User: Which surface does this 66-residue minibinder cover on the TsaA-like domain of human tRNA (adenine(37)-N6)-methyltransferase?

Target: TEPVGYLESCFSAKNGTPRQPSICSYSRACLRIRKRIFNNPEHSLMGLEQFSHVWILFVFHKNGHLSCKAKVQPPRLNGAKTGVFSTRSPHRPNAIGLTLAKLEKVEGGAIYLSGIDMIHGTPVLDIKPYIAEYDSPQN

Starting binder: HHHYHFDLSEEEAEEFLYNLENMMENAQRRYRRARREGASEARLQFLQEVYRSLRQIYQDVRAQYQ

The two are predicted to dock like this:
Amino acid sequence: TEPVGYLESCFSAKNGTPRQPSICSYSRACLRIRKRIFNNPEHSLMGLEQFSHVWILFVFHKNGHLSCKAKVQPPRLNGAKTGVFSTRSPHRPNAIGLTLAKLEKVEGGAIYLSGIDMIHGTPVLDIKPYIAEYDSPQN
Amino acid sequence: HHHYHFDLSEEEAEEFLYNLENMMENAQRRYRRARREGASEARLQFLQEVYRSLRQIYQDVRAQYQ
Repeated sequence: TEPVGYLESCFSAKNGTPRQPSICSYSRACLRIRKRIFNNPEHSLMGLEQFSHVWILFVFHKNGHLSCKAKVQPPRLNGAKTGVFSTRSPHRPNAIGLTLAKLEKVEGGAIYLSGIDMIHGTPVLDIKPYIAEYDSPQN
Repeated sequence: HHHYHFDLSEEEAEEFLYNLENMMENAQRRYRRARREGASEARLQFLQEVYRSLRQIYQDVRAQYQ
């Protein structure tokens, strides 16, 4: 699968940067759709500006050694293990991430995003608009 | 004003502040380059917002740990 673009962010893998919700709230990012994917990338984004949020499907490309363990120890469980699919841990078989970002602007072949904790250079596999009727649990 | 609550040791905060200074310098360089290259208004605004966000984080961390 070929990325549709690579995330531009002020946070890089070479850091320093603590991963905390308070820092994520300041985040700003840009995703430009590659011309390798579409000759006219701006056409692929037509209409997207009508949505408040977009889903981002991405790869944890700086995950280092891939773990194949079925259980992980998420921080919220105080050392207890749970199944990897009951977490959003990057240490998972295909290292695929899913996050919801606020859409700030669509301009040309690029979108501008906020509220995400993704590092610079992150390969983005796909984007989809958030649609409450489909994405918000009704019950 | 509300200050963000950061869960860092004093050593971690000092390291983060150092990294933030470098990140702010990089953001300013990116903005100046984009301006020279005639980037769109949206692009320039984005780069300014990146710098301003980093500066605000820097100020908030300093306020919490000094």

Model: It covers the target's loops around C10, F11 and P18, a helical patch bearing S22, I23 and Y26, and strands carrying E8, R28 to C30, K105, E107 and Y112. The binder meets them with an N-terminal loop and two helices. All structures and outcomes here are computed, not measured. Each candidate is built on and compared with the reference, the best design so far.

User: What does L8F/V50Q do?

Model: Binder L8, in the loop, touches target P18, and V50, in helix 2, touches target C10. Predicted affinity increases, making this the reference. Both contacts persist, while F8 reaches target Q20 and Q50 hydrogen-bonds to the target's R28 backbone. Either addition could explain the gain.

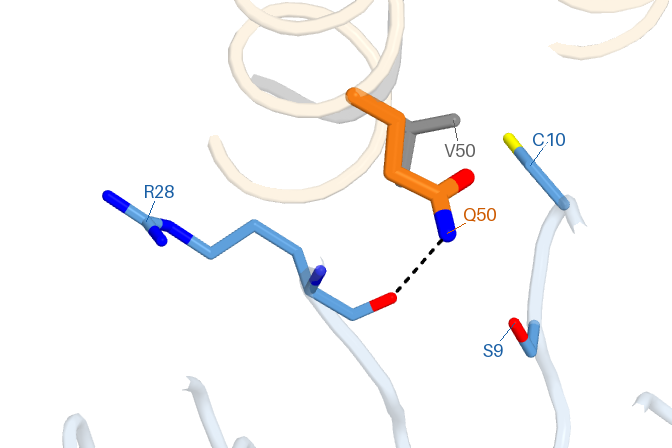
V50Q beside target S9, C10 and R28, with the old side chain gray, the new one orange and target residues blue. These views use one predicted model apiece and draw its polar contacts as dashes; a bond that most other predictions lack is treated as absent in the text.

User: And F46S?

Model: Binder F46, in helix 2, lies across target R28, A29, C30 and Y112. The predicted effect is negative, so F46 stays. No reliable bound structure emerges, but serine is probably too small and polar to cover that strand surface.

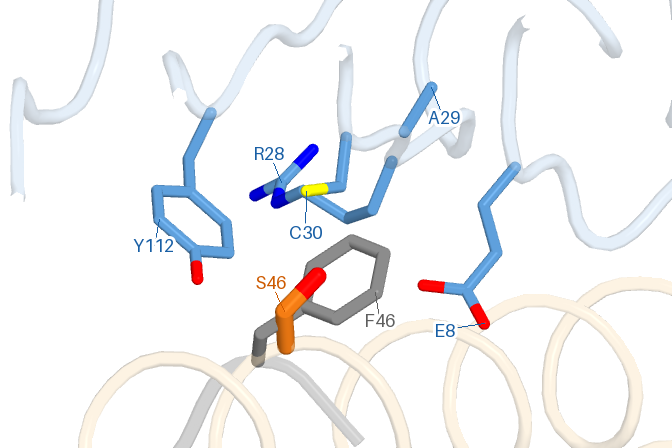
F46S with target E8, R28, A29, C30 and Y112.

User: What about F8L/F46I?

Model: Binder F8 contacts target P18 and Q20, and F46 covers the same strand patch. Predicted affinity decreases sharply, and the candidate is dropped. Its placement is uncertain. Branched isoleucine may substitute poorly for a flat ring despite being hydrophobic, though F8L could contribute.

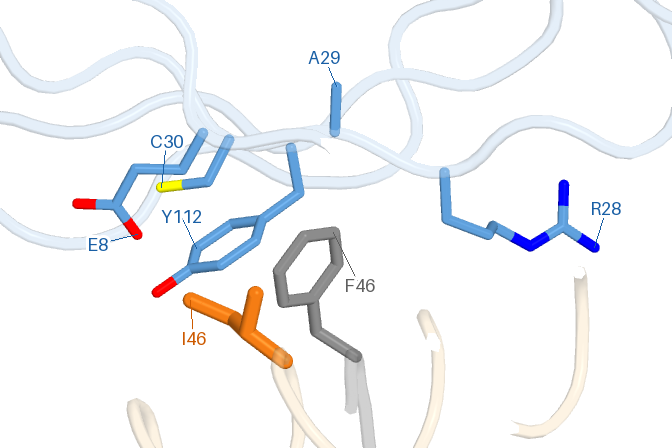
F46I with target E8, R28, A29, C30 and Y112.

User: How does Y4M/R30Q fare?

Model: Binder Y4, in the loop, grazes target Y26, while R30, in helix 1, forms a salt bridge with target E8. Predicted affinity holds steady, and the reference stands. M4 rests against target S22 and Y26, but Q30 hardly reaches E8. A gain may offset a loss, or neither may matter much.

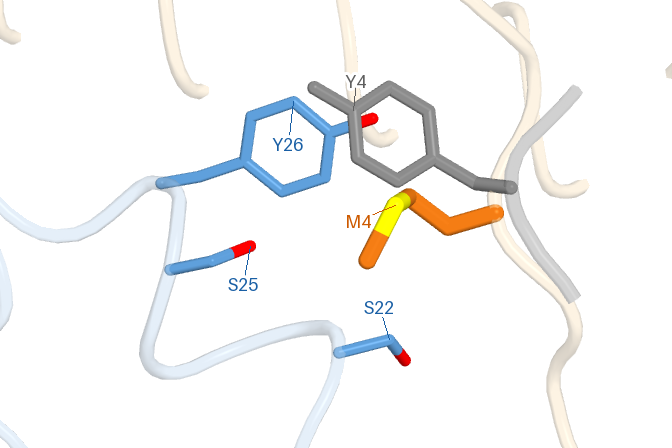
Y4M near target S22, S25 and Y26.

User: What happens with H5A?

Model: Binder H5 makes a backbone hydrogen bond to target S22. The predicted effect is neutral, so H5 remains. A5 only skims target Q20 and S22, while binder H2 and H3 pick up target Y26 and S22, respectively. The loop seems able to rearrange and compensate.

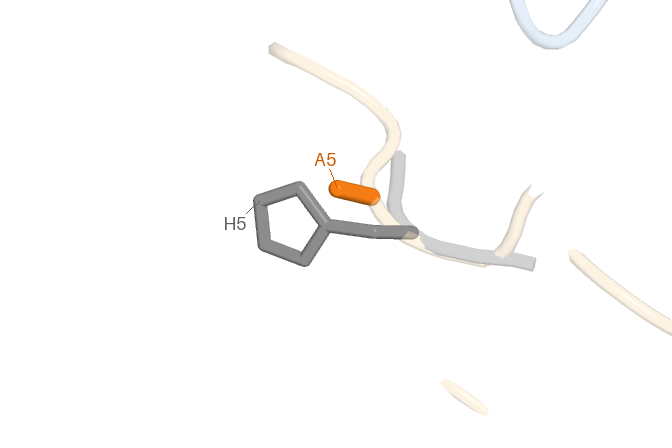
H5A, with no target residue near enough to draw.

User: And A42S/Q50V?

Model: In helix 2, binder A42 touches target K105 and E107, and Q50 engages target C10 and the R28 backbone. Predicted affinity is about the same, and neither change is kept. S42 hydrogen-bonds to E107, while V50 retains only the C10 contact. One bond may replace the other, or Q50's may be dispensable.

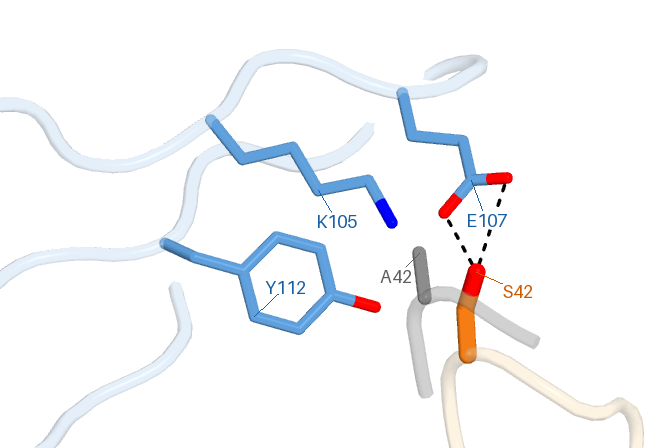
A42S beside target K105, E107 and Y112.

User: What comes of H5L/I57W?

Model: Binder H5 has its backbone bond to target S22, and I57, in helix 2, leans on target Y26. With predicted affinity essentially unchanged, the reference stays. W57 also reaches target F11, but L5 loses the bond, and binder F6 and F16 leave target I23. The bulky ring's gain may be cancelled by those losses.

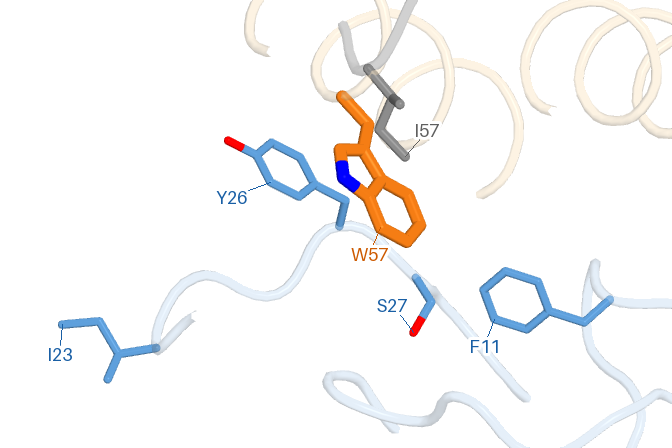
I57W among target F11, I23, Y26 and S27.

User: What about Q50T alone?

Model: Binder Q50 touches target C10 and bonds to the R28 backbone. The predicted effect is negligible, and Q50 is retained. Threonine keeps the C10 contact without the hydrogen bond, suggesting that the bond contributes little.

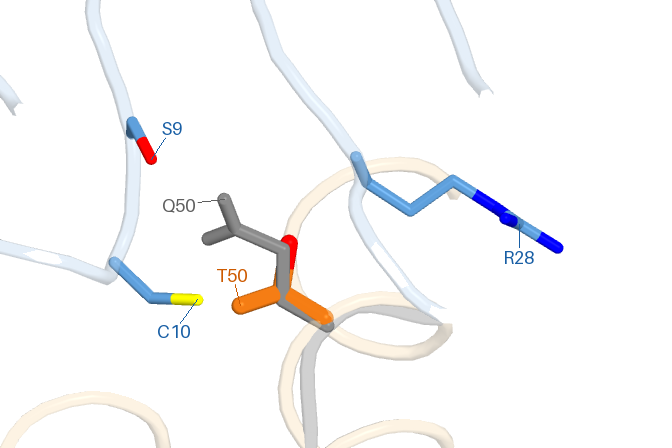
Q50T beside target S9, C10 and R28.

User: How does D7L/M23Y do?

Model: Binder D7, in the loop, makes a backbone hydrogen bond to target Q20, and M23, in helix 1, nestles against target C10, F11 and N15. Predicted affinity decreases, so both changes are discarded. The bound arrangement is unresolved. Tyrosine might crowd a site suited to flexible methionine, or leucine might disturb the loop.

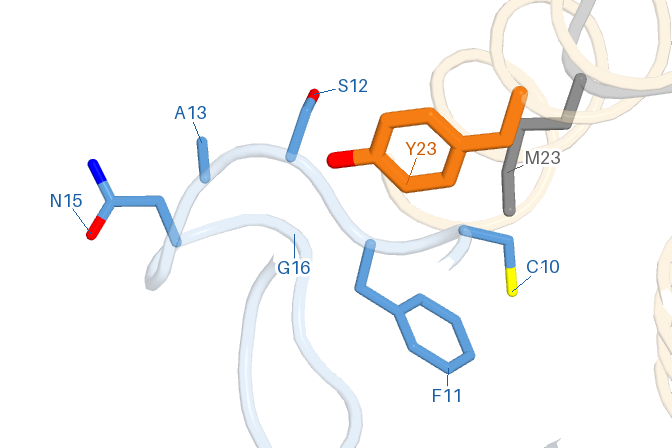
M23Y with target C10, F11, S12, A13, N15 and G16.

User: And D60T?

Model: Binder D60, in helix 2, hydrogen-bonds to target Y26. Here the predicted effect is negative, and D60 stays. T60 scarcely reaches Y26, and binder F6 and F16 lose target I23. Aspartate's carboxylate is probably the better partner for the tyrosine hydroxyl, and may help seat the neighboring interface.

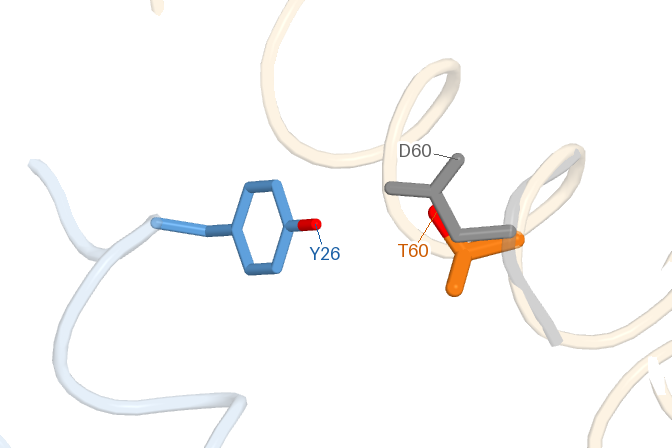
D60T beside target Y26.

User: What does F8L/R33E do?

Model: Binder F8 touches target P18 and Q20, whereas R33, in helix 1, has no lasting target contact. Predicted affinity stays level, leaving the reference in place. L8 keeps P18, and E33 finds no steady partner. Leucine thus looks adequate, which points to F46I as the likelier cause of the F8L/F46I loss.

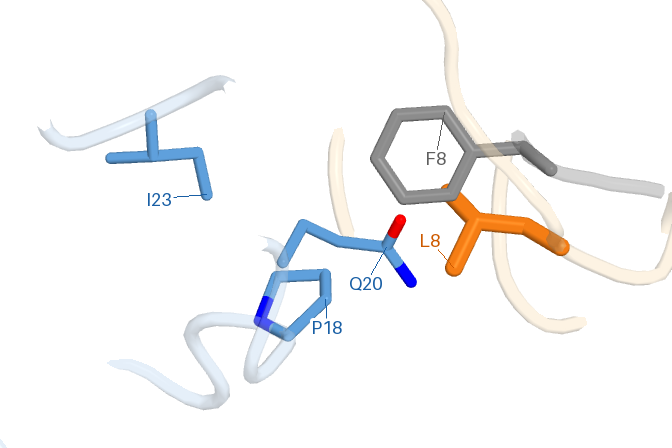
F8L near target P18, Q20 and I23.

User: What about H5Q/Q56I?

Model: Binder H5 bonds to target S22, and Q56, in helix 2, lies against target Y26. There is a decrease in predicted affinity, so neither change carries forward. I56 still meets Y26, but Q5 merely brushes target Q20, and binder D7 trades its Q20 bond for a salt bridge with target R76. The shifted loop may be responsible, though neither change is isolated.

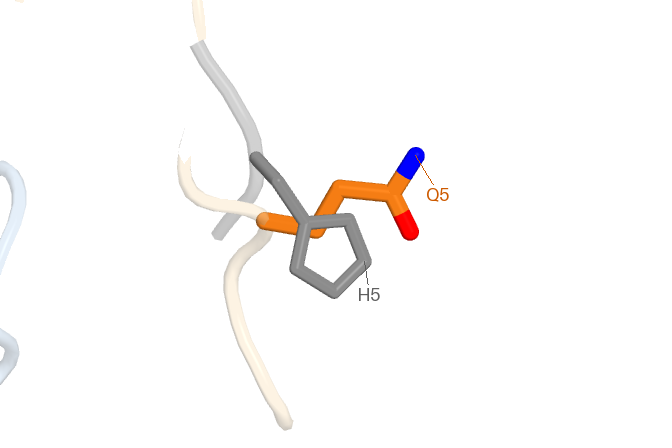
H5Q, with no target residue within drawing range.

User: How does F8Y fare?

Model: Binder F8 sits against target P18 and Q20. The predicted effect is negative, and phenylalanine stays. No dependable pose is available to explain this. Tyrosine adds only a hydroxyl, which may crowd the site or become buried without a partner.

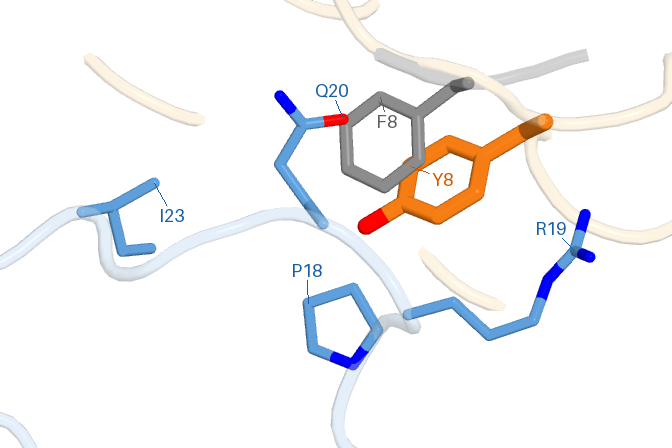
F8Y with target P18, R19, Q20 and I23.

User: And F8Q/Q56L?

Model: Binder F8 contacts target P18 and Q20, and Q56 contacts target Y26. Predicted affinity decreases, and the reference holds. The new contacts cannot be assigned with confidence. A dislike of polar groups at binder position 8 would fit both this and F8Y, but Q56L may share the cost.

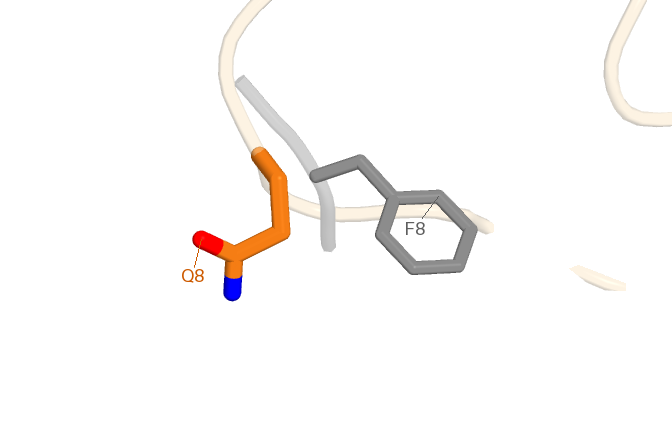
F8Q, with the old binder laid onto the new pose and no target residue close enough to draw.

User: What happens with Y4V/E14R?

Model: Binder Y4 lightly touches target Y26, and E14, in helix 1, has no consistent target partner. The predicted effect is neutral, so neither change is adopted. V4 meets target S22 and Y26, while R14 remains unengaged. As with methionine, closer contact at position 4 brings no evident benefit, suggesting a tolerant edge of the interface.

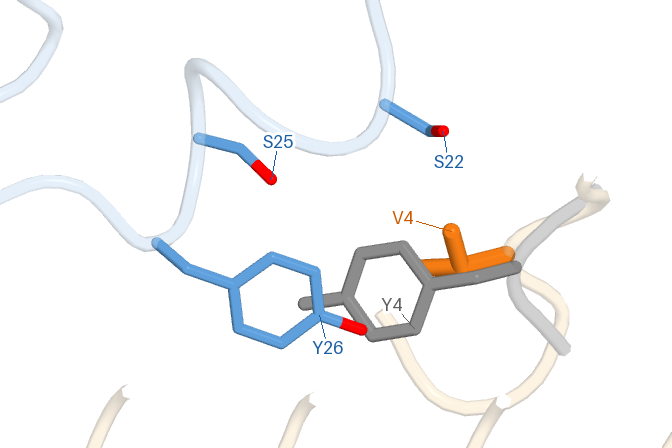
Y4V near target S22, S25 and Y26.

User: What comes of N19L/Q56I?

Model: Binder N19, in helix 1, hydrogen-bonds to the target's N15 backbone, and Q56 touches target Y26. Predicted affinity hardly moves, and the reference is unchanged. L19 replaces the bond with packing against N15, while I56 has no steady contact. Both original interactions appear replaceable, hinting that H5Q had a part in the H5Q/Q56I loss.

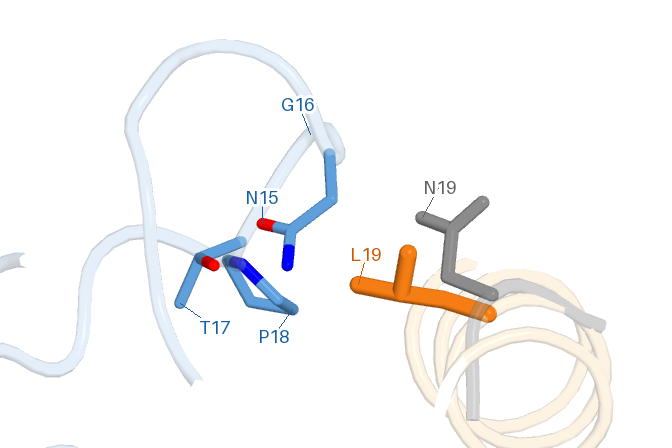
N19L beside target N15, G16, T17 and P18.

User: How does Q45E/I57L do?

Model: In helix 2, binder Q45 just grazes target K105, and I57 rests on target Y26. Predicted affinity increases greatly, and this candidate becomes the reference. E45 forms a salt bridge with K105, while L57 spans target F11, I23 and Y26. Binder F6 gains Y26 and F8 gains I23, although binder S40 and S53 lose hydrogen bonds. Charge pairing and better hydrophobic fit are both plausible causes, and their shares cannot be separated.

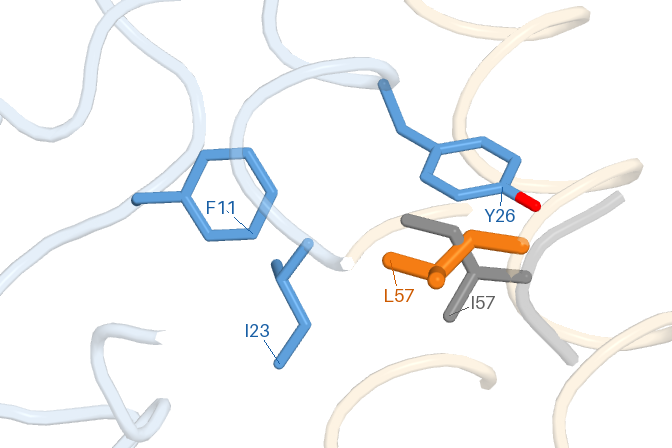
I57L among target F11, I23 and Y26.

User: And R43Y?

Model: Binder R43, in helix 2, forms a salt bridge with target E8. The predicted effect is slightly positive, so Y43 joins the reference. Tyrosine both hydrogen-bonds to E8 and lies against it, and binder A42 gains target Y112. Snugger packing may narrowly outweigh the lost charge pair.

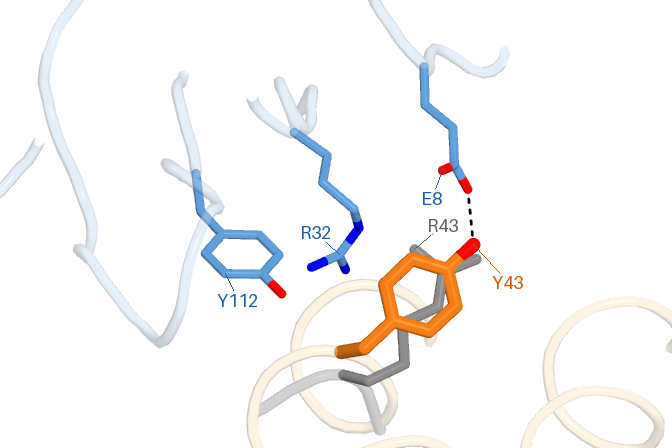
R43Y with target E8, R32 and Y112.

User: What about F6Q/Y43M?

Model: Binder F6, in the loop, covers target S22, I23 and Y26, and Y43 engages target E8. The predicted effect is strongly negative, and both changes are rejected. Q6 shifts to target Q20, M43 only brushes target R32 and Y112, and binder F8 and F16 lose target I23. Breaking up the hydrophobic cluster around I23 is a likely cause, but losing the E8 bond may also matter.

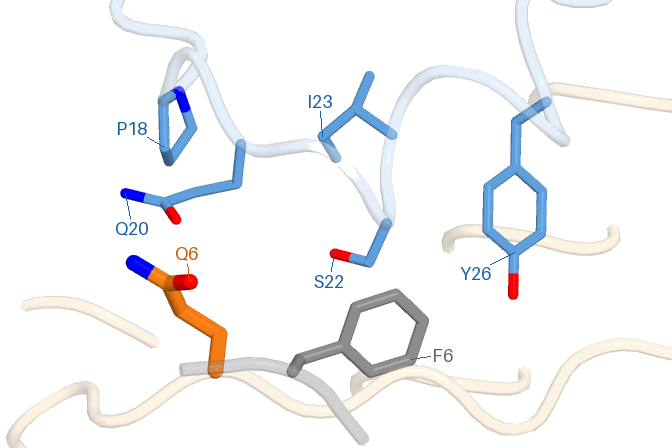
F6Q with target P18, Q20, S22, I23 and Y26.

User: Which design is best overall?

Model: The one carrying L8F/R43Y/Q45E/V50Q/I57L. Its predicted affinity is far above the start's, and its interface is modelled with confidence.

Final binder: HHHYHFDFSEEEAEEFLYNLENMMENAQRRYRRARREGASEAYLEFLQEQYRSLRQLYQDVRAQYQ

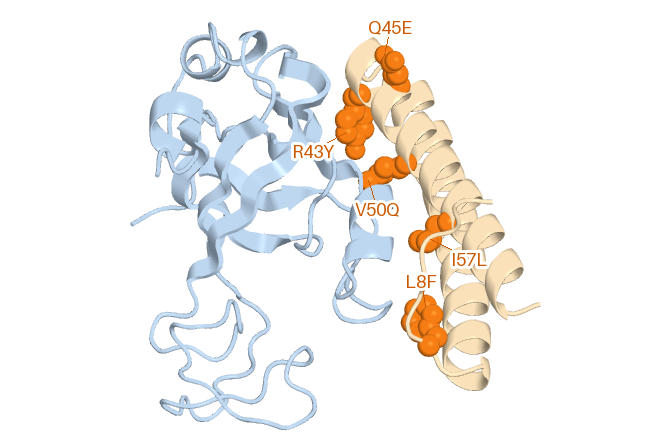
The whole final complex, with the target pale blue, the binder pale orange and side chains that differ from the start as orange spheres.

User: So what does this target want from a binder?

Model: The predictions favor hydrophobic cover bordered by matched polar groups. On the target's strands, that means an aromatic binder F46 over R28, A29, C30 and Y112. Around it, acidic binder E45 and E49 pair with target K105 and R28, though E49 is never varied, and Y43 is slightly preferred to arginine beside target E8.

Around target I23 and Y26, they favor binder F6, phenylalanine or leucine at 8, L57, and D60 as a hydrogen-bond partner. The benefit of L57 appears only jointly with E45. Binder M23 covers target C10 and F11, while binder positions 4 and 50 accept several side chains.

They argue against serine or probably isoleucine at 46, tyrosine at 8 and threonine at 60. F6Q/Y43M, D7L/M23Y, F8Q/Q56L and H5Q/Q56I are also disfavored, although only as pairs. Above all, they favor keeping the strand patch and the I23 and Y26 patch covered over adding contacts at the edges.